Interviewer: The target is a bacterial HEPN domain-containing protein: MTKIDVIKRWKESGRKNFDVARDMMKLGHYDWALFMGQLALEKLLKGLVVKRTGKLPPPVHNLVQLAKAARLSFDTNKTANLTTITRFHIVARYDDVKYEFYKEATESYAEKWVKIIEEYFVWIQKLY

The starting nanobody, numbered sequentially along its chain, is: EVQLVESGGGLVQAGGSLRLSCVASGISISGLAMAWYRQPPGNERDWVATILGGFTLYADSVKGRFTVSRDNAKNTLYLQMNSLEPEDTATYYCWDIENDIWGQGTLVTVSS

Co-folded model of the target and the binder:
């Protein structure tokens, strides 16, 4: 698999996860939608790391770390938002926090954060 | 190389049961976000169920009839399908959502 193929695969895989996030929103599964949205940004950033550095992306879920590894410049607002979105990967997965995350992920909460995730998805895509 | 191989499909009478298997190789599926999708003849793939860690989510059309489970020791994802109906006729695919790997599919035909 060539470098170009690897980058394309990350990019396409990220888009698939974002499409699932939108489907989960339509079905009312807001905590699952937020998890899928985090994963979409994670993959898009990992592909951008390969594109900009030629190196394998760090095997992490931390979106701020991935954005820095991709050599992106971003302000404190983006840093705070990427930090919040990173949490959606963690809290969706583990029993001791999943129930609290389910309660936190109301329709309005998820609508807010899925909109931010979509804006960042578009922003990162333009940097390819 | 990561591969997913589905099995357990076949012909079954309405009201019957089947258990589908999805055996993974090249990666541990423990804790991963994975899903079952199905493609009815002449139609697009429809979501059936998702598992993440120990948590499960089902499409309304299969809720109460289908159960997804995971055996980490066998590195296998299962779909137990009960009370099958003719509209459950489809090719069933497992999907590793995190690594974006699909299996080849296994055909389930439910006769009336």
């Amino acid at each position: 698999m060539t470098k170009i193929d690897v980058i394309k695969r990350w990019k396409e895989s990220g888009r698939k996860n974002f499409d699932v996030a939108r489907d989960m929103m339509k079905l009312g599964h807001y905590d699952w939608a937020l998890f899928m949205g985090q994963l979409a940004l994670e993959k898009l950033l990992k592909g951008l790391v390969v594109k900009r550095t030629g190196k394998l992306p760090p095997p992490v879920h931390n979106l701020v770390q991935l954005a820095k590894a991709a050599r992106l410049s971003f302000d404190t607002n983006k840093t705070a938002n990427l930090t919040t979105i990173t949490r959606f990967h963690i809290v969706a997965r583990y029993d001791d926090v999943k129930y609290e995350f389910y309660k936190e992920a109301t329709e309005s909460y998820a609508e807010k954060w899925v909109k931010i995730i979509e804006e960042y998805f578009v922003w990162i895509q333009k940097l390819y | 190389e990561v591969q997913l191989v589905e099995s357990g499909g076949g012909l079954v009478q309405a009201g019957g049961s089947l258990r589908l298997s999805c055996v993974a190789s090249g990666i541990s599926i423990s804790g991963l976000a994975m899903a079952w999708y199905r493609q009815p003849p002449g139609n697009e793939r429809d979501w059936v169920a998702t598992i993440l860690g120990g948590f499960t989510l089902y499409a309304d059309s299969v809720k109460g009839r289908f159960t997804v489970s995971r055996d980490n020791a066998k590195n296998t994802l299962y779909l137990q399908m009960n009370s099958l109906e003719p509209e459950d006729t489809a090719t069933y695919y497992c999907w590793d959502i995190e690594n974006d790997i699909w299996g080849q599919g296994t055909l389930v035909t439910v006769s009336s």

Designer: Every structure and effect on binding here is computed, not measured.

Interviewer: For the first round, rate S28T with L32T as a change to the binder.

Designer: Neutral, by prediction, so the starting design remains the parent. In CDR1, position 28 has no steady contact either way, and position 32 only grazes target Arg93 as leucine or threonine.

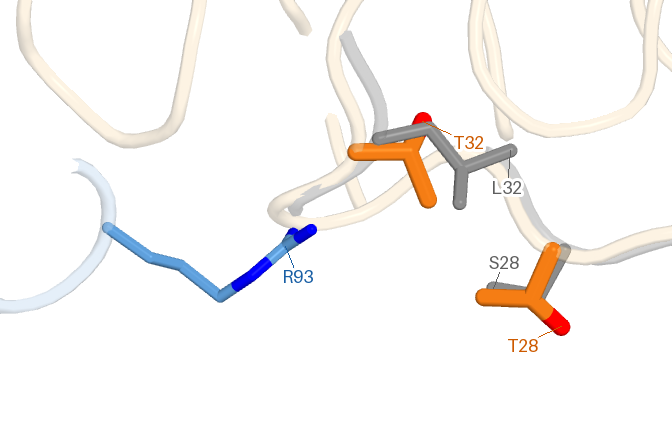
S28T and L32T near target Arg93, with old side chains gray, new ones orange and target residues blue. Each close-up shows one of several predicted models, with close polar atoms joined by dashes; the text goes by what most predictions agree on, which may be fewer bonds.

Interviewer: Does T50S with I51G improve binding?

Designer: No, a large predicted regression. In CDR2, Ser50 still rests against target Trp32, and position 51 still just brushes it. Elsewhere, binder Phe55 shifts from target Asp95 toward Asp31 and Ala92, while binder Trp95 loses target Lys16 and binder Asp100 loses its backbone bond to target Arg9. Smaller residues may let the binder settle differently.

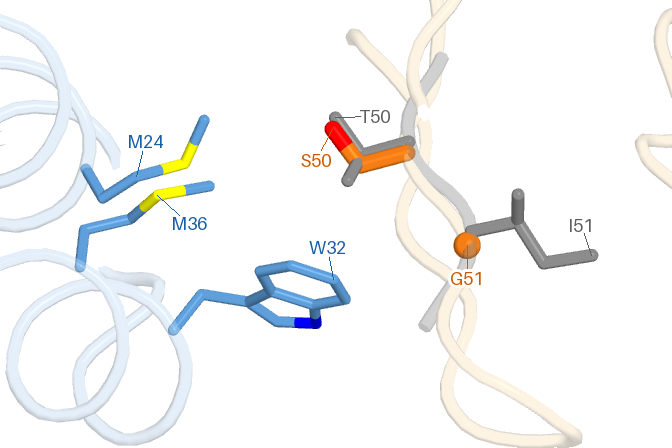
T50S and I51G with target Met24, Trp32 and Met36.

Interviewer: Your verdict on G31K with D100N: help, hindrance or neither?

Designer: A major hindrance in the model, which cannot place the binder reliably. Binder Gly31 had a backbone hydrogen bond to target Arg93, and Asp100 in CDR3 had a salt bridge to target Lys16. Adding positive charge and removing negative charge plausibly suits neither basic neighbor.

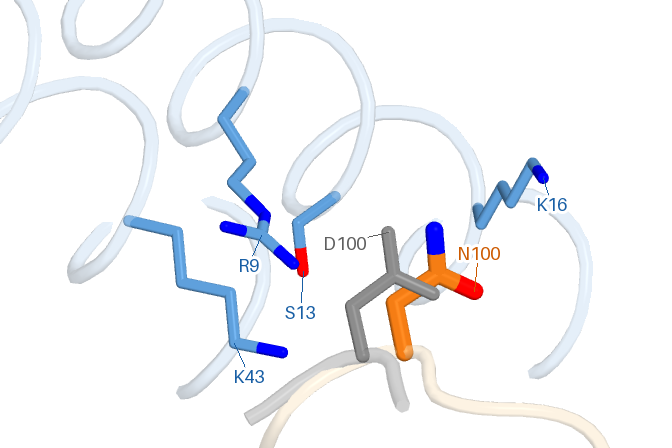
D100N with target Arg9, Ser13, Lys16 and Lys43.

Interviewer: How do you rate F55L with N99S?

Designer: Very harmful, the prediction says, with no dependable pose. In the parent, binder Phe55 lies against target Trp32, Tyr94, Asp95 and Lys98, and binder Asn99 bonds through its backbone to target Arg9. Either swap could be responsible.

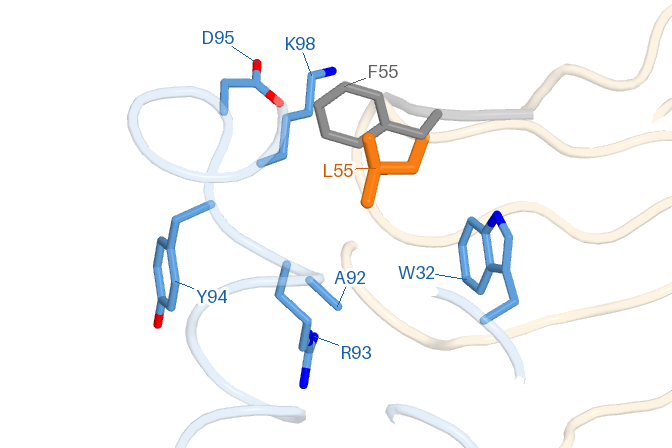
F55L with target Trp32, Tyr94, Asp95 and Lys98.

Interviewer: Is L52M with E98D an improvement?

Designer: No, predicted binding is far worse. Binder Met52 keeps leucine's neighbors, target Trp32, Phe35, Ala92 and Arg93. Binder Asp98 keeps the salt bridge to Arg93 but loses the backbone bond to target Lys43; perhaps the shorter acid cannot serve both. Binder Phe55, Leu57 and Trp95 also lose some packing.

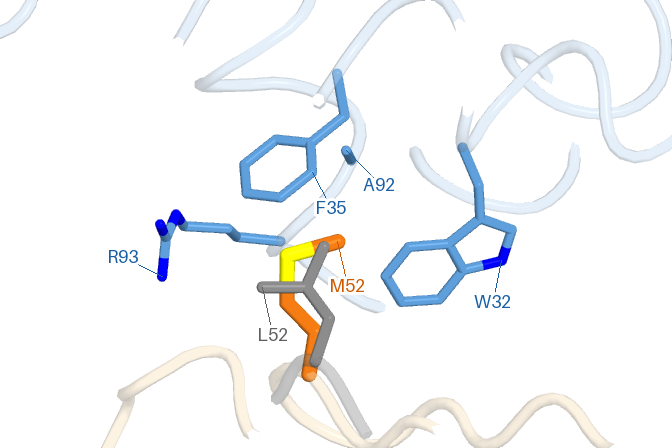
L52M with target Trp32, Phe35, Ala92 and Arg93.

Interviewer: Do T50R and I101V help or hinder?

Designer: They are expected to hinder badly, and no trustworthy pose emerges. Binder Thr50 sits against target Trp32, where a long, charged arginine may not fit. Binder Ile101 only skims target Arg9, though its swap cannot be excluded as a cause.

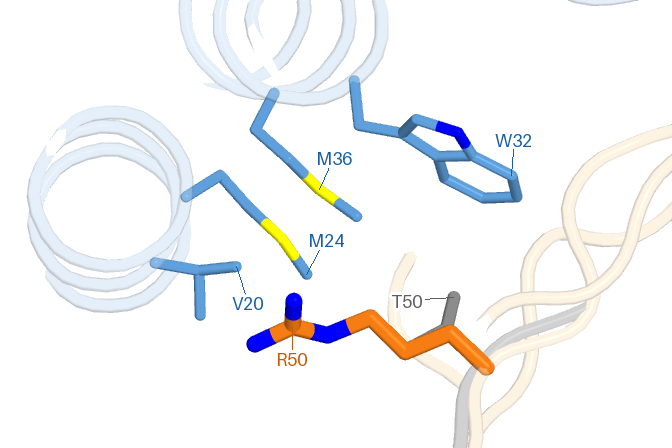
T50R laid onto the parent's pose, with target Val20, Met24, Trp32 and Met36.

Interviewer: Rate L52F with F55S.

Designer: Strongly harmful, as modelled. Binder Phe52 touches the same residues as leucine, but Ser55 keeps only target Trp32, and binder Asn99 loses its bond to target Arg9. Extra bulk at 52 or lost surface at 55 could explain it.

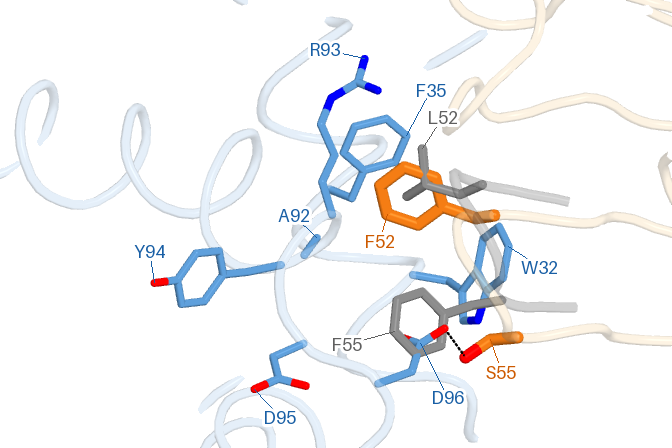
L52F and F55S with target Trp32, Phe35, Arg93, Tyr94 and Asp95.

Interviewer: Does L57I with I97L bind better?

Designer: Yes, a predicted improvement, and this becomes the parent. Binder Ile57 retains target Met24, His29 and Trp32. In CDR3, Leu97 keeps target Met36 and the backbone bond to Lys43, adding contact with Val20 and a backbone bond to Asn17. Moving the branch away from the backbone may seat it better against these helices, though the swaps share the credit.

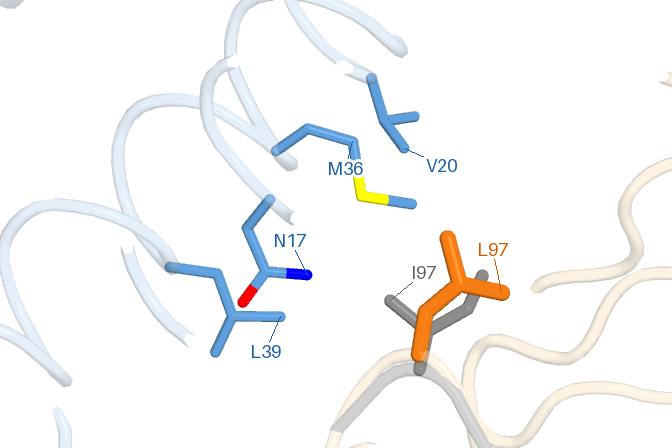
I97L with target Asn17, Val20, Met36 and Leu39.

Interviewer: What is your verdict on L32F with G53V?

Designer: A severe predicted hindrance, leaving the pose uncertain. Both binder positions had only a glancing touch on target Arg93, so contacts explain little. The added bulk may crowd the loops, or CDR2 may need glycine's flexibility at 53.

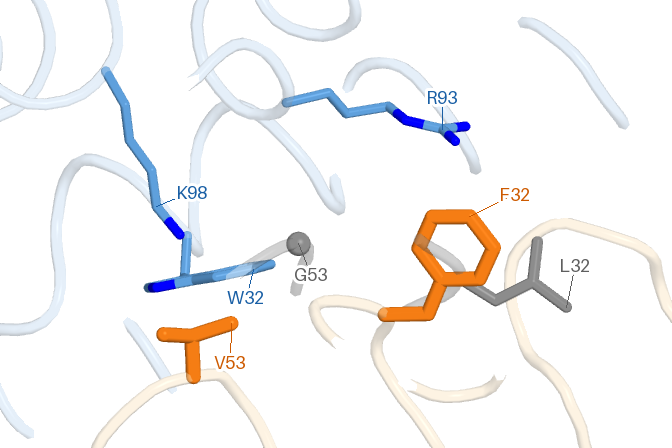
L32F and G53V with target Trp32, Arg93 and Lys98.

Interviewer: How would you rate L52R with F55Y?

Designer: Neutral in the model, so the parent stays. Binder Arg52 keeps leucine's contacts, and Tyr55 trades target Asp95 for a hydrogen bond to Asp31. That gain may be offset as binder Gly31 and Glu98 lose their links to target Arg93, and Leu97 leaves target Val20.

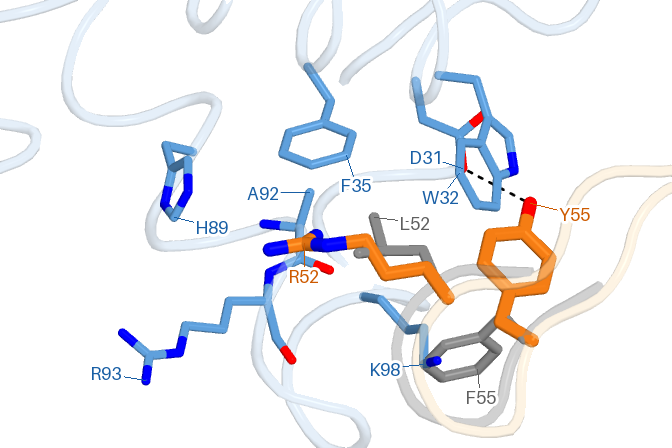
L52R and F55Y with target Asp31, Trp32, Phe35, Arg93 and Lys98.

Interviewer: Is F55M with Y58A an advance?

Designer: No, a steep computed decline. Binder Met55 loses target Trp32 and Asp95, keeping only Lys98, and Ala58 gives up tyrosine's faint contact with target His29. Binder Tyr58 might also support CDR2 from within.

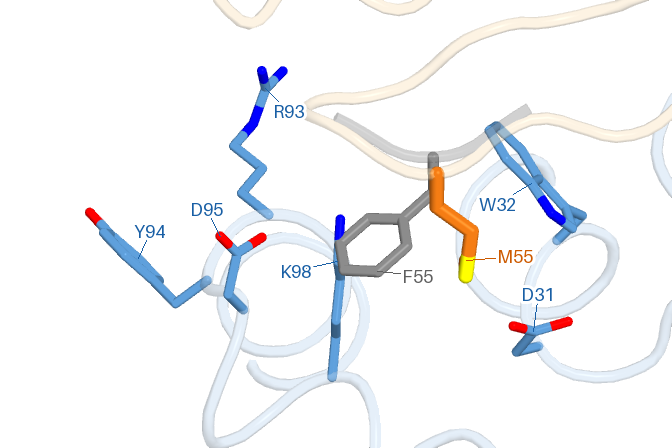
F55M with target Trp32, Asp95 and Lys98.

Interviewer: L32Y with I57K: help, hindrance or neither?

Designer: A predicted hindrance. Binder Tyr32 remains marginal, while Lys57 gains a salt bridge to target Asp31 but loses Met24. An exposed charge pair may be poor payment for hydrophobic packing.

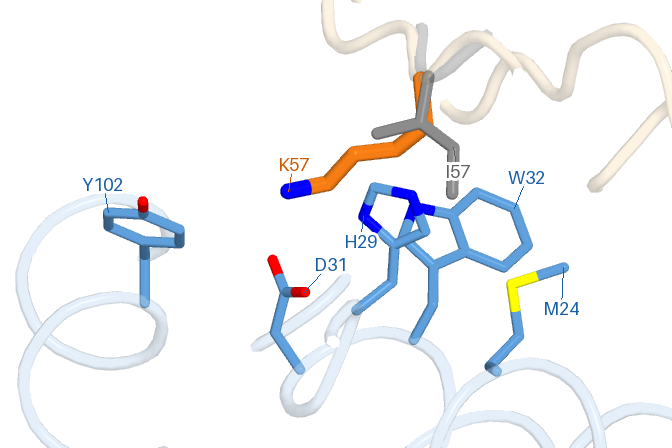
I57K with target Met24, His29, Asp31 and Trp32.

Interviewer: Rate L32T with I51G.

Designer: Beneficial, by prediction, giving a new parent. Binder Thr32 has no steady contact and Gly51 still only brushes target Trp32. Binder Asp100 gains a hydrogen bond to target Ser13, while Leu52 loses target Ala92 and Phe55 loses target Trp32. The benefit looks indirect. Both swaps appeared earlier without a gain, so their company seems to matter.

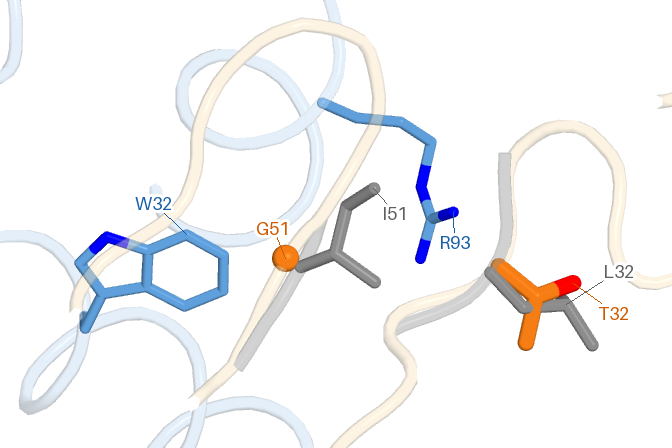
L32T and I51G with target Trp32 and Arg93.

Interviewer: Does G51I with N99S improve on that?

Designer: No, a large predicted regression. Restoring binder Ile51 brings Leu52 back to target Ala92, but Ser99 merely grazes target Lys43, and binder positions 99 and 100 lose their backbone bonds to target Arg9. Both variants carrying N99S fare badly, which casts suspicion on it without isolating it.

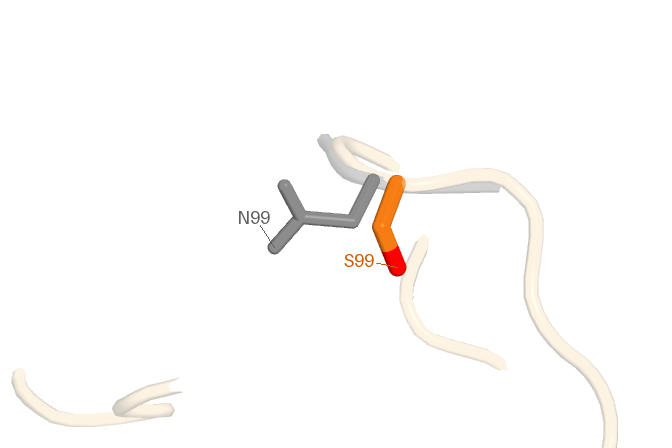
N99S, with no target residue close enough to be drawn.

Interviewer: And your verdict on T50S with F55S?

Designer: A predicted help, and the pair is carried forward. Binder Ser50 stays against target Trp32. Position 55 gives up target Asp95 and Lys98 for a hydrogen bond to Trp32, while binder Leu52 regains target Ala92 and Leu97 loses target Val20. Each serine featured in an earlier losing pair, so I infer that they depend on the surrounding residues.

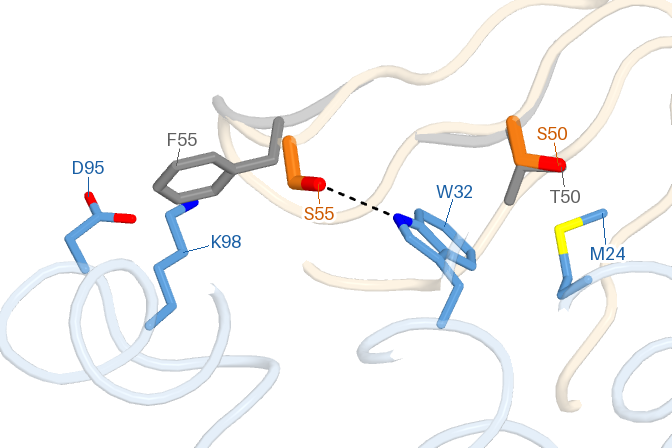
T50S and F55S with target Met24, Trp32, Asp95 and Lys98.

Interviewer: How do L52R and D100Q rate?

Designer: Very harmful, as computed. Binder Arg52 gains a salt bridge to target Asp31 and a bond to Ala92's backbone, but leaves Arg93. Binder Gln100 bonds to target Asn17 instead of Ser13 and loses the Lys16 salt bridge, while binder Leu97 loses its bond to target Lys43. Since L52R was tolerated with F55Y, the missing acid is the likelier cause.

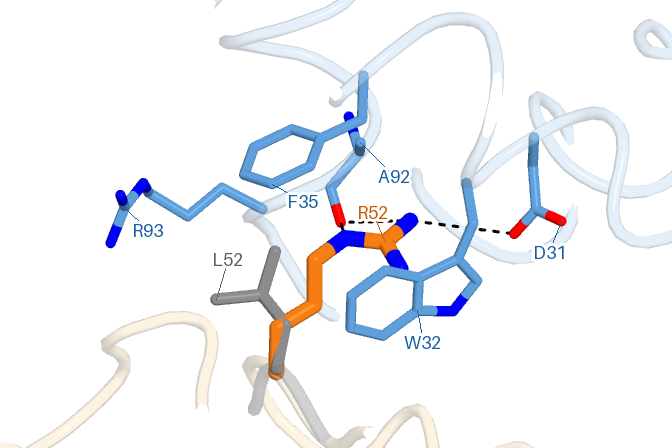
L52R with target Asp31, Trp32, Phe35, Ala92 and Arg93.

Interviewer: Is S50T with L97I an improvement?

Designer: No, a predicted regression. Binder Thr50 still meets target Trp32, but binder Ser55 loses its hydrogen bond there, and Ile97 loses the backbone bond to target Asn17. These reversions undo bonds that arrived with the earlier gains.

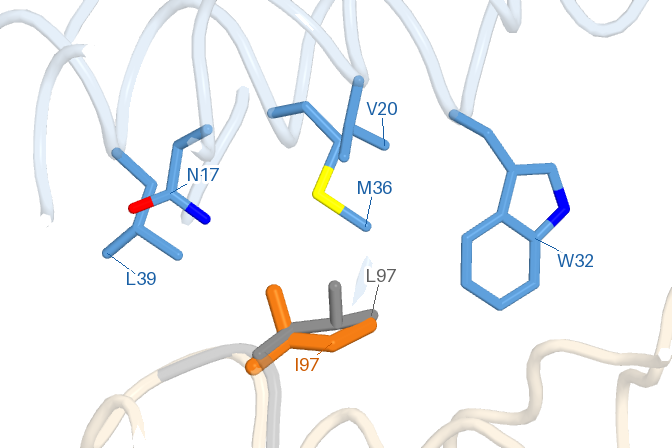
L97I with target Asn17, Val20, Trp32, Met36 and Leu39.

Interviewer: Which design is best overall?

Designer: The one carrying L32T, T50S, I51G, F55S, L57I and I97L. It is predicted to bind far better than the start, with a confidently modelled interface: EVQLVESGGGLVQAGGSLRLSCVASGISISGTAMAWYRQPPGNERDWVASGLGGSTIYADSVKGRFTVSRDNAKNTLYLQMNSLEPEDTATYYCWDLENDIWGQGTLVTVSS

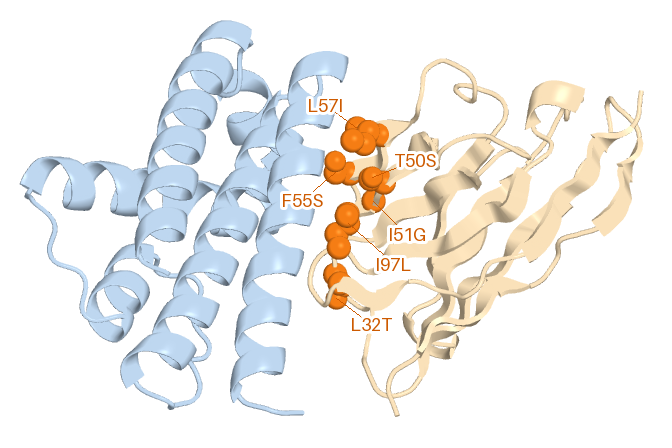
The final complex, target pale blue and binder pale orange, with changed side chains as orange spheres.

Interviewer: What does this target want from a binder?

Designer: The predictions favor close packing around target Trp32 and Phe35. Binder Ala33 and Leu52 touch both, Ile57 covers Trp32 and His29, and framework Trp47 lies against target Met24, Leu27 and His29. Small serines at binder positions 50 and 55 suit Trp32 in this design, which also has Thr32 and Gly51.

In CDR3, they favor hydrophobic Trp95 against target Lys16 and Val20, and Leu97 against target Met36, with backbone bonds to Asn17 and Lys43. The binder's acids meet basic target residues: Glu98 pairs with Arg93, which also bonds to binder Gly31's backbone, and Asp100 pairs with Lys16.

They argue against neutralizing binder Asp100, shortening Glu98, replacing Asn99 with serine, or putting large, positive side chains at 31, 50 or 57. Every swap comes paired, however, so these preferences are inferences that may change with the neighboring residues.